Interviewer: What is the target, and where does the binder sit on it?

Designer: It is thioredoxin from Pandoraea. The binder, an antibody Fv, covers the C-terminal helix and the neighboring strands. The structures and the direction of every binding change are computed, with no measurement to confirm them.

Interviewer: Here is the target sequence: MNNVTAIQNHKHFEACLSEFSTLQVAYFYTPWSKSCQLFAQEFVNVTNKFADSVQFLKIDIERCEDTARAHRICCTPTFVFYVQNQKVAEFSEPNGEALTELIELHKSG

And here is the starting design: VH: QVQLQQWGAGLLKPSETLSLTCGVYGESIKGYLWSWVRQPPGKRLEWIGEIFYVGITNYHPSLKSRVTISLDMSKNQFSLNLTSVTAADTAVYFCAREEKGLFRRYAPWGQGTLVTVSS VL: DIQMTQSPSFVSASVGDRVTITCRASQGINNNLAWYQQKPGKAPKLVIYAASTLQSGVPSRFSGSGSGTEFTLTISSLQPEDFATYYCQHNGLQLSFGQGTKLEIK

Backbone model:
Amino acid sequence: MNNVTAIQNHKHFEACLSEFSTLQVAYFYTPWSKSCQLFAQEFVNVTNKFADSVQFLKIDIERCEDTARAHRICCTPTFVFYVQNQKVAEFSEPNGEALTELIELHKSG
Amino acid sequence: QVQLQQWGAGLLKPSETLSLTCGVYGESIKGYLWSWVRQPPGKRLEWIGEIFYVGITNYHPSLKSRVTISLDMSKNQFSLNLTSVTAADTAVYFCAREEKGLFRRYAPWGQGTLVTVSS
Amino acid sequence: DIQMTQSPSFVSASVGDRVTITCRASQGINNNLAWYQQKPGKAPKLVIYAASTLQSGVPSRFSGSGSGTEFTLTISSLQPEDFATYYCQHNGLQLSFGQGTKLEIK
């Protein structure tokens, strides 16, 4: 996944948001959650579809508690959309079709 | 080419429910975000909330407990319900389509509906 | 929460004048800003988005500039149809609007 960055801590997250001029999608997840496990392949398919146009940030909410708390993440998976370091959309549903359609709305071109 | 036309009751009493509908003409409701914005007399525009055609909603926190935005794909329409109205809810209400692309903006807008809540 | 503040609140100008309207954001928003024109009794009309991109169908006498916290809308030569109220809008998750700048005929 060349367009997926595994976030290590909150400072890393903030640095990633400042680097890109494209749509960025932050994926908040827990590795052992059943809904995240069932969604895992669907997520890979989505990231591959947008490999050249969208940057994905992958945040394990238990390893990156500060980042999850700043977003008030209450369930996983949760997706947060950023354009130039501004949150522009969010939703909390393991639904690859909805994720794809919302990316198509917000991405450039 | 895309046109939005809105309708609903314009005069309400306190505690009633505001109900407005926006019809989308010349294009499918599918693939876009659809929004409600209001403007109290002589004041700035205030975003109320939005619905993505797949059913995802997002509401202004100050209104979230009273607002429902819904859509009817078969009629190509979306609607606003705002419960327990007071005089503070008196405003011109607009529906709007969000354009596709990185930077959120609205075009086109509905014609506006003045809703007056009596004292 | 990001607050948008416009200045001036009111401009009195003549046809042919050059007018500049300013919008300030309470914190950095990069290019996440749009400008709308609104005439009395009408819906807003999009003029500029992404701080400086002219909306299709809008006359080239309109231009936008700025980034970060300070933004301007410039009308290079006012026409009679340009007298209206202008709003800036921050386009985040919760869209917020400036209080408006009313442009009136002198």
């Amino acid at each position: 996944m060349n367009n997926v960055t595994a976030i290590q801590n909150h400072k890393h997250f903030e640095a990633c948001l400042s680097e890109f001029s494209t749509l960025q999608v932050a994926y908040f997840y827990t590795p052992w959650s059943k809904s995240c496990q069932l969604f895992a392949q669907e997520f890979v398919n989505v990231t591959n579809k947008f490999a050249d146009s969208v940057q994905f940030l992958k945040i394990d909410i238990e390893r990156c508690e500060d980042t999850a708390r700043a977003h008030r993440i209450c369930c996983t998976p949760t997706f947060v959309f950023y354009v130039q370091n501004q949150k522009v959309a969010e939703f909390s549903e393991p639904n690859g079709e909805a994720l794809t359609e919302l990316i198509e709305l917000h991405k450039s071109g | 080419q895309v046109q939005l036309q809105q309708w609903g009751a314009g005069l309400l009493k306190p505690s009633e429910t505001l109900s407005l509908t926006c019809g989308v003409y010349g294009e499918s409701i599918k693939g876009y975000l659809w929004s409600w914005v209001r403007q109290p007399p002589g004041k700035r525009l205030e975003w109320i909330g939005e619905i993505f055609y797949v059913g995802i909603t997002n509401y202004h926190p100050s209104l979230k407990s009273r607002v429902t935005i819904s859509l009817d794909m078969s009629k190509n329409q979306f609607s606003l319900n705002l419960t327990s109205v007071t005089a503070a809810d008196t405003a011109v209400y607009f529906c709007a389509r969000e354009e596709k692309g990185l930077f959120r903006r609205y075009a086109p807008w509905g014609q506006g509906t003045l809703v007056t809540v009596s004292s | 929460d990001i607050q948008m503040t416009q200045s001036p609140s009111f401009v009195s100008a003549s046809v042919g004048d050059r007018v500049t309207i300013t919008c300030r954001a309470s914190q950095g928003i990069n290019n996440n800003l749009a400008w709308y024109q609104q005439k009395p009794g009408k819906a807003p009309k999009l003029v500029i988005y992404a701080a400086s991109t002219l909306q299709s169908g809008v006359p080239s006498r309109f231009s936008g500039s700025g980034s970060g916290t300070e933004f301007t809308l410039t009308i290079s030569s006012l026409q009679p149809e340009d007298f209206a109220t202008y709003y800036c809008q921050h386009n985040g998750l919760q869209l917020s609007f400036g209080q408006g700048t009313k442009l009136e005929i002198k």

Designer: HC and LC mark the binder's heavy and light chains, each numbered sequentially rather than by an antibody scheme. Every variant is built on and compared with the incumbent, the best design so far.

Interviewer: What happens with HC L33V, HC R104L and LC L93R?

Designer: The calculation strongly disfavors them. Originally, HC Leu33 rests against target Leu105, HC Arg104 hydrogen-bonds to the backbone of target Val88, and LC Leu93 lies along target Lys87 through Glu90. The variant cannot be placed reliably, so its contacts are unknown.

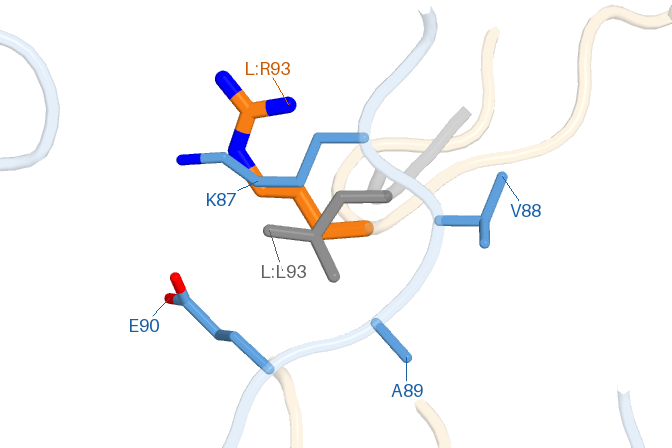
LC L93R is overlaid on the incumbent's pose beside target Lys87 through Glu90, with the old side chain gray, the new one orange and target residues blue. Dashes in these pictures mark polar contacts in a single prediction; the text counts only contacts that most of the models share.

Interviewer: And HC L33V with LC N31L and LC G92T?

Designer: That variant scores far below the incumbent. HC Leu33 meets target Leu105, the LC Asn31 backbone hydrogen-bonds to target Gln84, and LC Gly92 grazes target Lys87 and Val88. No dependable complex emerges afterward, and no single mutation can be blamed.

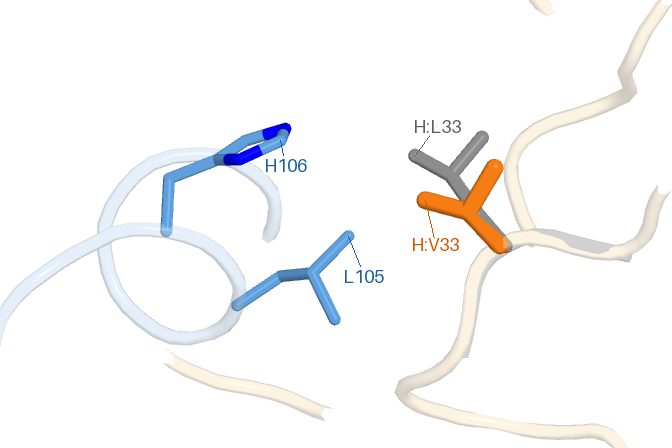
HC L33V is overlaid on the incumbent's pose near target Leu105 and His106.

Interviewer: What about HC G101E, F103L and R104I?

Designer: They are predicted to impair binding severely, leaving the orientation uncertain. In the incumbent's CDR-H3, Gly101 makes a backbone hydrogen bond with target Leu105, while Phe103 covers target Val83 and Gln84. Isoleucine cannot reproduce HC Arg104's side-chain bond to target Val88, which may contribute.

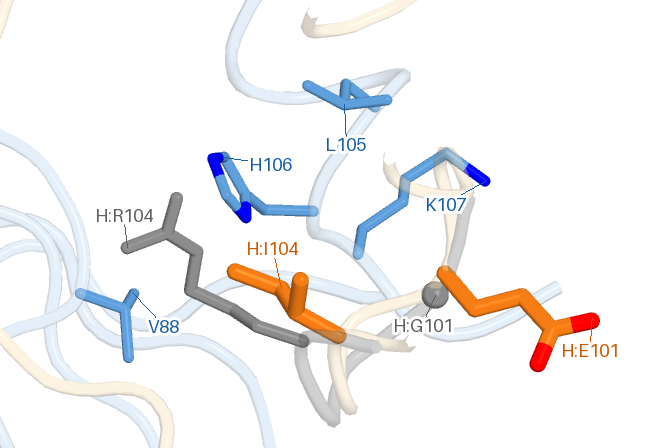
HC R104I and G101E are overlaid on the incumbent's pose near target Val88, Leu105 and His106.

Interviewer: How do HC Y53S and LC Q94L fare?

Designer: The predicted effect is roughly neutral, so the starting design stays. HC Ser53 keeps a hydrogen bond to target Glu101 while giving up the ring's packing, suggesting the ring is dispensable. LC position 94 has no consistent contact either way.

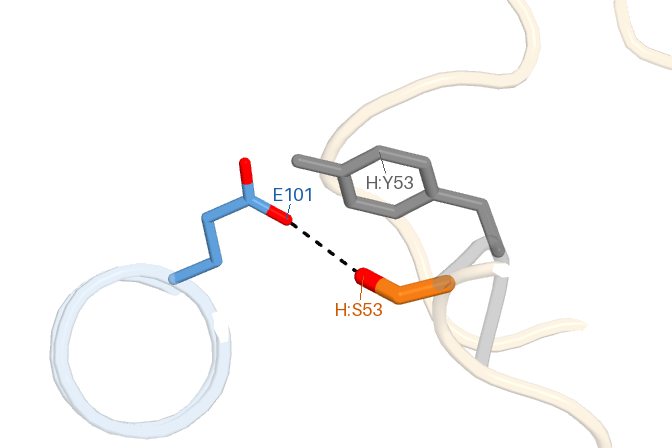
HC Y53S appears beside target Glu101.

Interviewer: What do HC L102D and LC N31S do?

Designer: They are expected to reduce affinity sharply. HC Leu102 nestles among target Leu23, Val83, Lys107 and Ser108, whereas LC Asn31 bonds to target Gln84 through its backbone. The new arrangement is unresolved, but putting a charge in that partly greasy niche is plausibly costly.

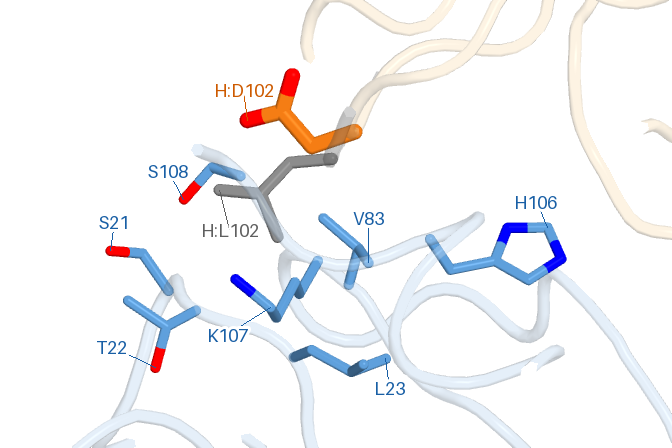
HC L102D is shown with target Leu23, Val83 and His106 through Ser108.

Interviewer: And HC E98D with HC G101Y?

Designer: The predicted effect is strongly negative, with no trustworthy placement. HC Glu98 only brushes target His106, but HC Gly101 bonds backbone to backbone with target Leu105. That close approach may leave no room for tyrosine.

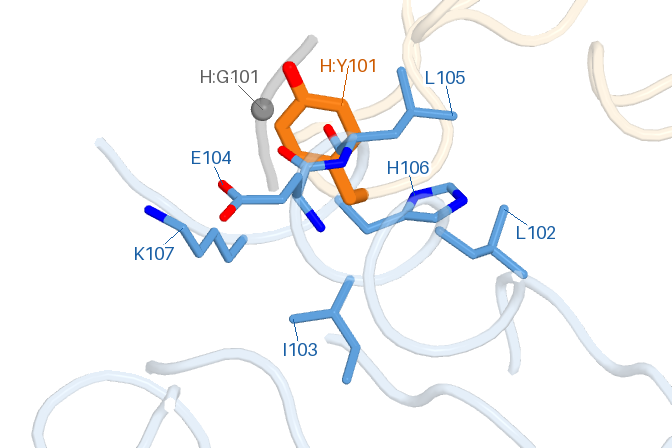
HC G101Y is overlaid on the incumbent's pose beside target Leu102 through Lys107.

Interviewer: What comes of HC G31I and LC N30Q?

Designer: They score far below the incumbent. HC Ile31 grazes target Leu105 as glycine does, and LC Gln30 retains asparagine's hydrogen bond and packing with target Gln84. Nearby, HC Phe103 loses target Val83, and LC Asn31 bonds to target Gln84 through its side chain instead of its backbone. These modest shifts do not readily explain so large a drop.

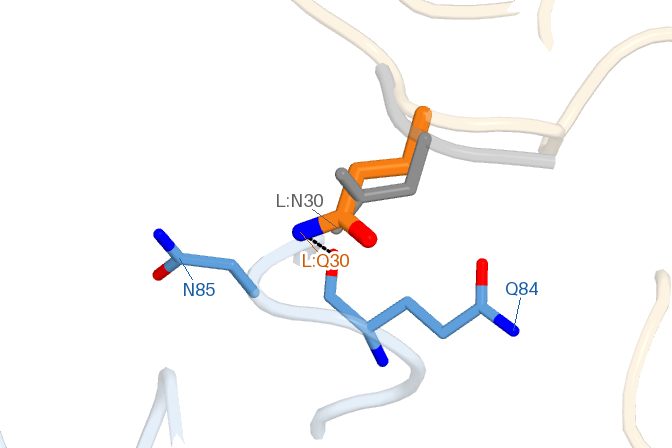
LC N30Q appears beside target Gln84 and Asn85.

Interviewer: How about HC I56V, LC N30L and LC L93K?

Designer: The combination is heavily disfavored by the calculation. The original residues contact target Phe91, Gln84 and the Lys87 to Glu90 stretch, respectively. Leucine cannot make LC Asn30's hydrogen bond, and lysine might be repelled by target Lys87, though there is no reliable model to check.

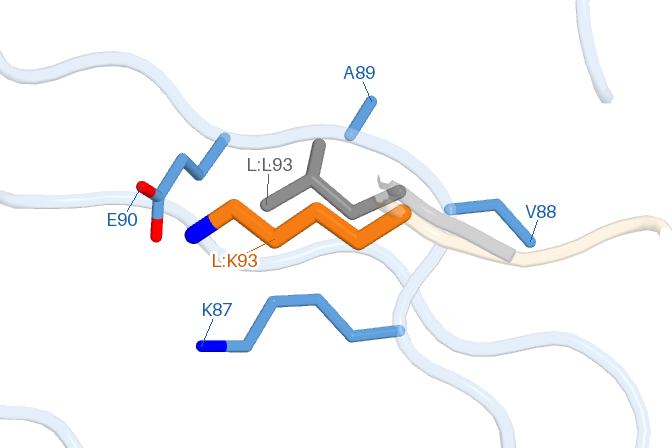
LC L93K is overlaid on the incumbent's pose along target Lys87 through Glu90.

Interviewer: And HC F52N, HC E98D and LC N32R?

Designer: They are predicted to impair binding greatly, and the geometry becomes uncertain. HC Phe52 spans target Glu101, Leu102 and Leu105, while LC Asn32 hydrogen-bonds to the backbone of target Val83. Removing the ring or crowding that bond could hurt, as could shortening HC Glu98 near target His106.

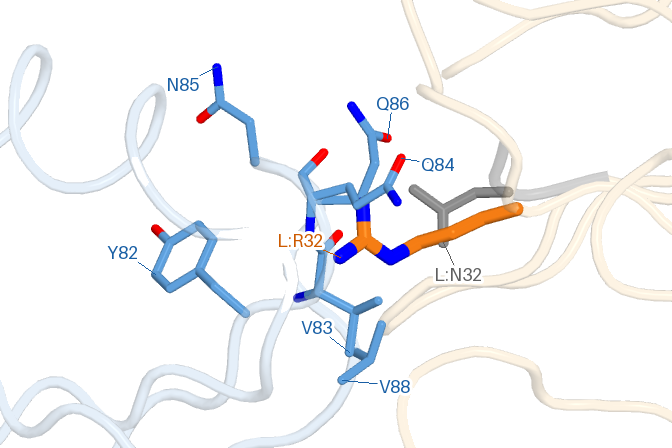
LC N32R is overlaid on the incumbent's pose near target Val83, Gln84 and Gln86.

Interviewer: What about HC G101Y with LC H90L and LC G92Q?

Designer: These are expected to reduce affinity substantially, with no convincing complex. Two glycines, near target Leu105 and Val88, gain bulk, and leucine cannot replace LC His90's hydrogen bond to target Gln86. HC G101Y again has company, so its own effect is unknown.

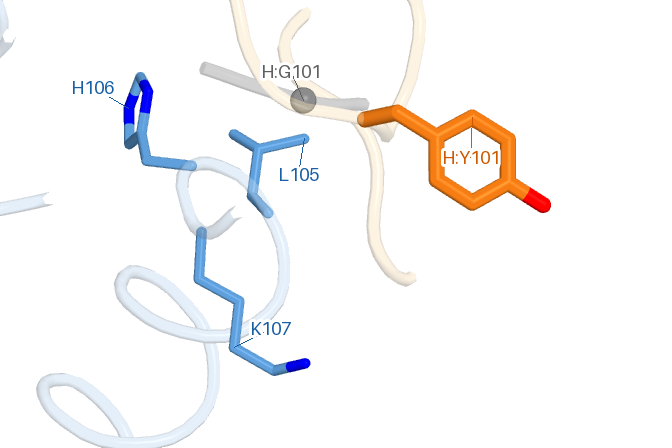
HC G101Y is overlaid on the incumbent's pose near target Leu105 through Lys107.

Interviewer: How do HC V54Y and HC L102I compare?

Designer: They score far below the incumbent. HC Val54 sits against target Ala98, and HC Leu102 fills the niche by target Leu23 and Val83. The new contacts are undetermined, but isoleucine branches closer to the backbone and may fit poorly despite being similarly hydrophobic.

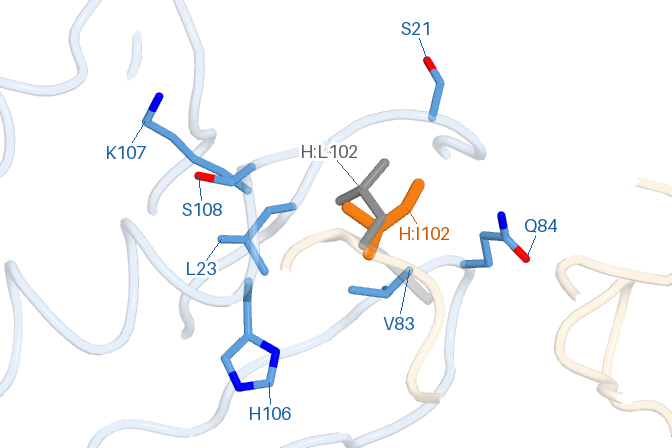
HC L102I is shown among target Leu23, Val83 and His106 through Ser108.

Interviewer: And HC G31P, HC K100S and LC N30K?

Designer: The calculation strongly disfavors them and settles on no clear placement. Both original HC residues lie by target Leu105, and LC Asn30 bonds to target Gln84. Proline may distort its loop, while serine lacks lysine's long packing surface.

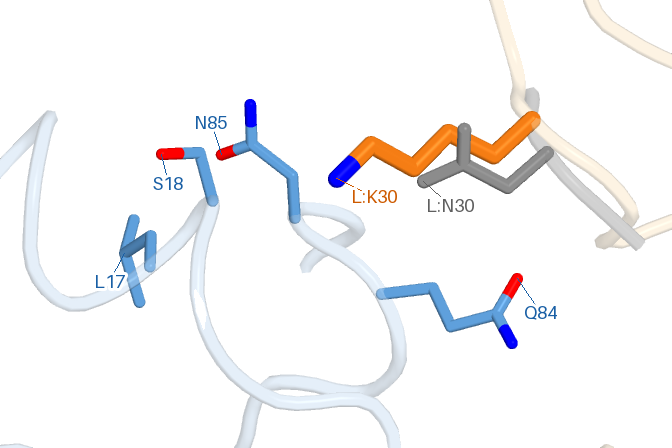
LC N30K appears with target Leu17, Ser18, Gln84 and Asn85.

Interviewer: What happens with HC E98Q and LC N31L?

Designer: They are predicted to improve binding, and this variant becomes the incumbent. HC Gln98 sheds a charge and brushes target Leu105 as well as His106. LC Leu31 lies against target Gln84, where asparagine offers a backbone hydrogen bond, while LC Leu93 loses target Glu90. Either the neutralization or the new packing could explain the gain. LC N31L also belongs to an earlier disfavored trio, so a poor combination need not condemn each member.

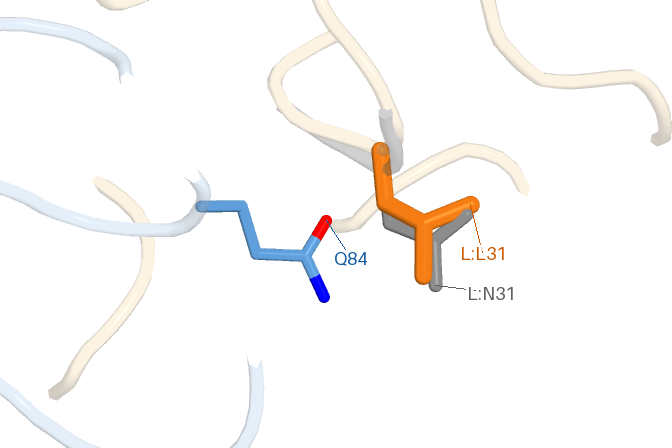
LC N31L is shown beside target Gln84.

Interviewer: From there, what about HC Y53F and LC N30G?

Designer: The variant scores about level with the incumbent and is not kept. HC Phe53 still leans on target Glu101 without the hydrogen bond, and LC Gly30 trades a bond and packing with target Gln84 for a glancing contact. Neither hydrogen bond appears essential.

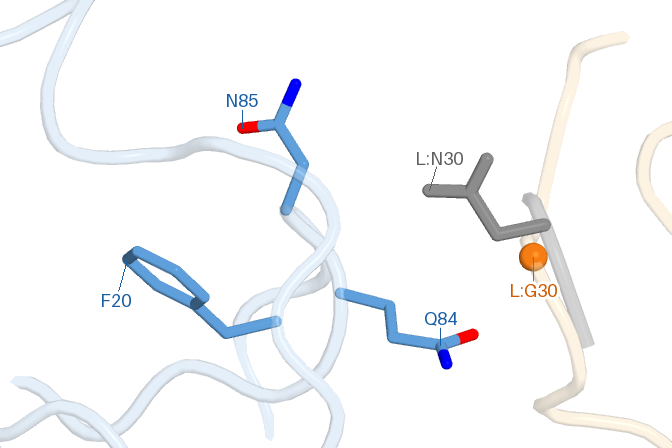
LC N30G appears with target Phe20, Gln84 and Asn85.

Interviewer: And HC L33I, Y53F and F103I?

Designer: The predicted effect is strongly negative, and the binding mode is unclear. Since HC Y53F is tolerated in the preceding variant, suspicion falls on reshaping HC Leu33 against target Leu105, or removing HC Phe103's ring from target Val83 and Gln84.

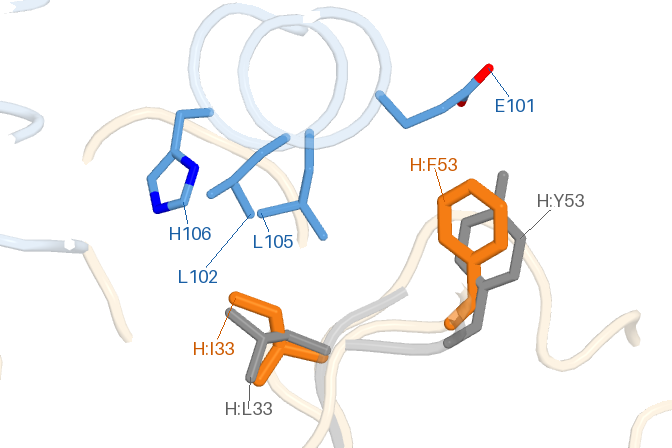
HC L33I and Y53F are shown with target Glu101, Leu102, Leu105 and His106.

Interviewer: What do HC K30R, HC V54F and LC N91G do?

Designer: They are favored by the calculation, and all three carry forward. Unlike lysine, which has no lasting contact, HC Arg30 forms salt bridges with target Glu97 and Glu101. HC Phe54 covers target Glu97, Ala98 and Glu101, where valine only skims Ala98. LC position 91 still just grazes target Val88.

Elsewhere, HC Leu33 gains target Leu102 and LC Asn32 bonds to target Gln86, while HC Tyr53 loses target Glu101 and HC Phe103 loses target Val83. Charge pairing and broader coverage of the acidic helix probably help, though no mutation is isolated.

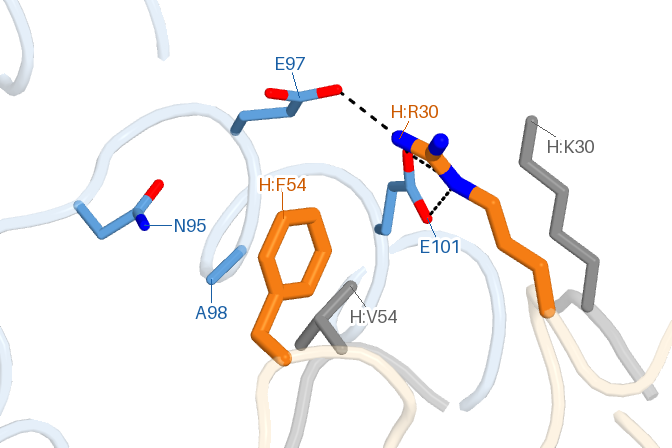
HC V54F and K30R appear beside target Glu97, Ala98 and Glu101.

Interviewer: How about HC I29V, HC Y53S and LC N30G?

Designer: They are expected to enhance affinity, making this the new incumbent. HC position 29 stays out of steady contact, HC Ser53 brushes target Glu101 where tyrosine has disengaged, and LC Gly30 gives up the hydrogen bond to target Gln84. LC Leu31 regains packing against target Gln84 and HC Phe103 against target Val83, while HC Leu33 loses target Leu102. Smaller residues may let their neighbors settle, but the contacts offer only a partial explanation.

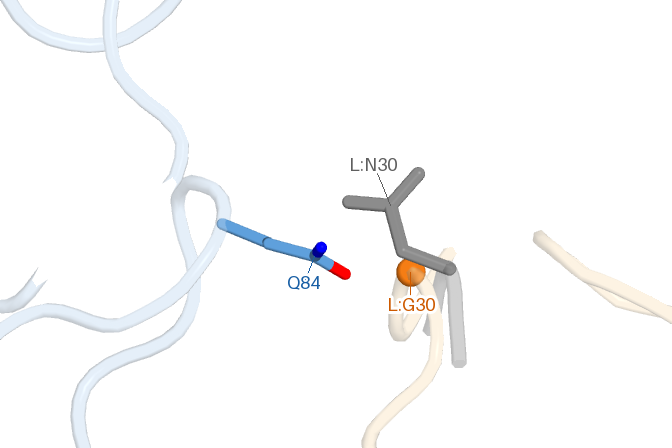
LC N30G is shown beside target Gln84.

Interviewer: And HC G31V with HC F103Y?

Designer: That pair scores far below the incumbent and yields no reliable placement. HC Gly31 skims target Glu101 and Leu105, so valine may crowd the helix. Tyrosine's hydroxyl could also be unwelcome where HC Phe103 meets target Val83 and Gln84.

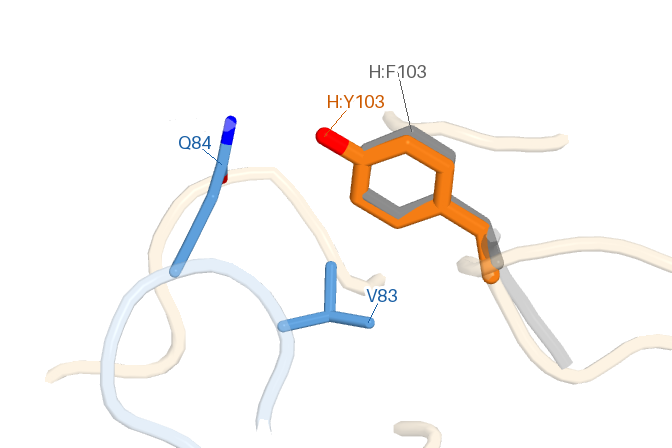
HC F103Y is overlaid on the incumbent's pose beside target Val83 and Gln84.

Interviewer: Which design is best overall?

Designer: The one carrying HC I29V, K30R, Y53S, V54F and E98Q, with LC N30G, N31L and N91G. It is predicted to bind far better than the start, and its interface is modelled with confidence.

Its sequence is: VH: QVQLQQWGAGLLKPSETLSLTCGVYGESVRGYLWSWVRQPPGKRLEWIGEIFSFGITNYHPSLKSRVTISLDMSKNQFSLNLTSVTAADTAVYFCARQEKGLFRRYAPWGQGTLVTVSS VL: DIQMTQSPSFVSASVGDRVTITCRASQGIGLNLAWYQQKPGKAPKLVIYAASTLQSGVPSRFSGSGSGTEFTLTISSLQPEDFATYYCQHGGLQLSFGQGTKLEIK

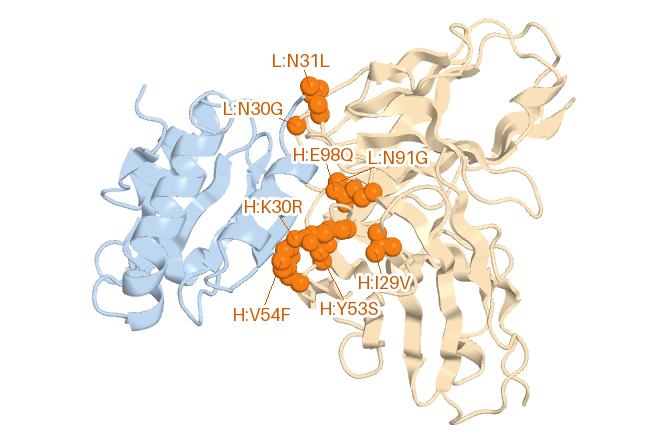
The whole final complex shows the target in pale blue and the binder in pale orange, with side chains that differ from the start as orange spheres.

Interviewer: What does this target want from a binder?

Designer: On the helix, the predictions favor arginine at HC 30 facing target Glu97 and Glu101, with phenylalanine at HC 54 alongside. Around target Leu105, they favor nonpolar surface from HC Leu33, Phe52 and the long side chain of Lys100.

HC Gly101 and Leu102 bond to the backbone at the helix end, with the leucine reaching target Leu23 and Val83. On the strands, the favored design sets HC Phe103 and LC Leu31 against target Gln84, HC Arg104 against target Val88, and HC Ile56 against target Phe91. LC Asn32 supplies hydrogen bonds to target Val83 and Gln86, and LC Leu93 follows target Lys87 through Ala89. Small residues suffice at HC 53 and LC 30.

The predictions argue against bulk at HC 31, HC 101 and LC 92, charge at HC 102 or LC 93, and even conservative swaps at HC 33, 102 and 103. Each warning comes from combined mutations, so it remains an inference about the individual position.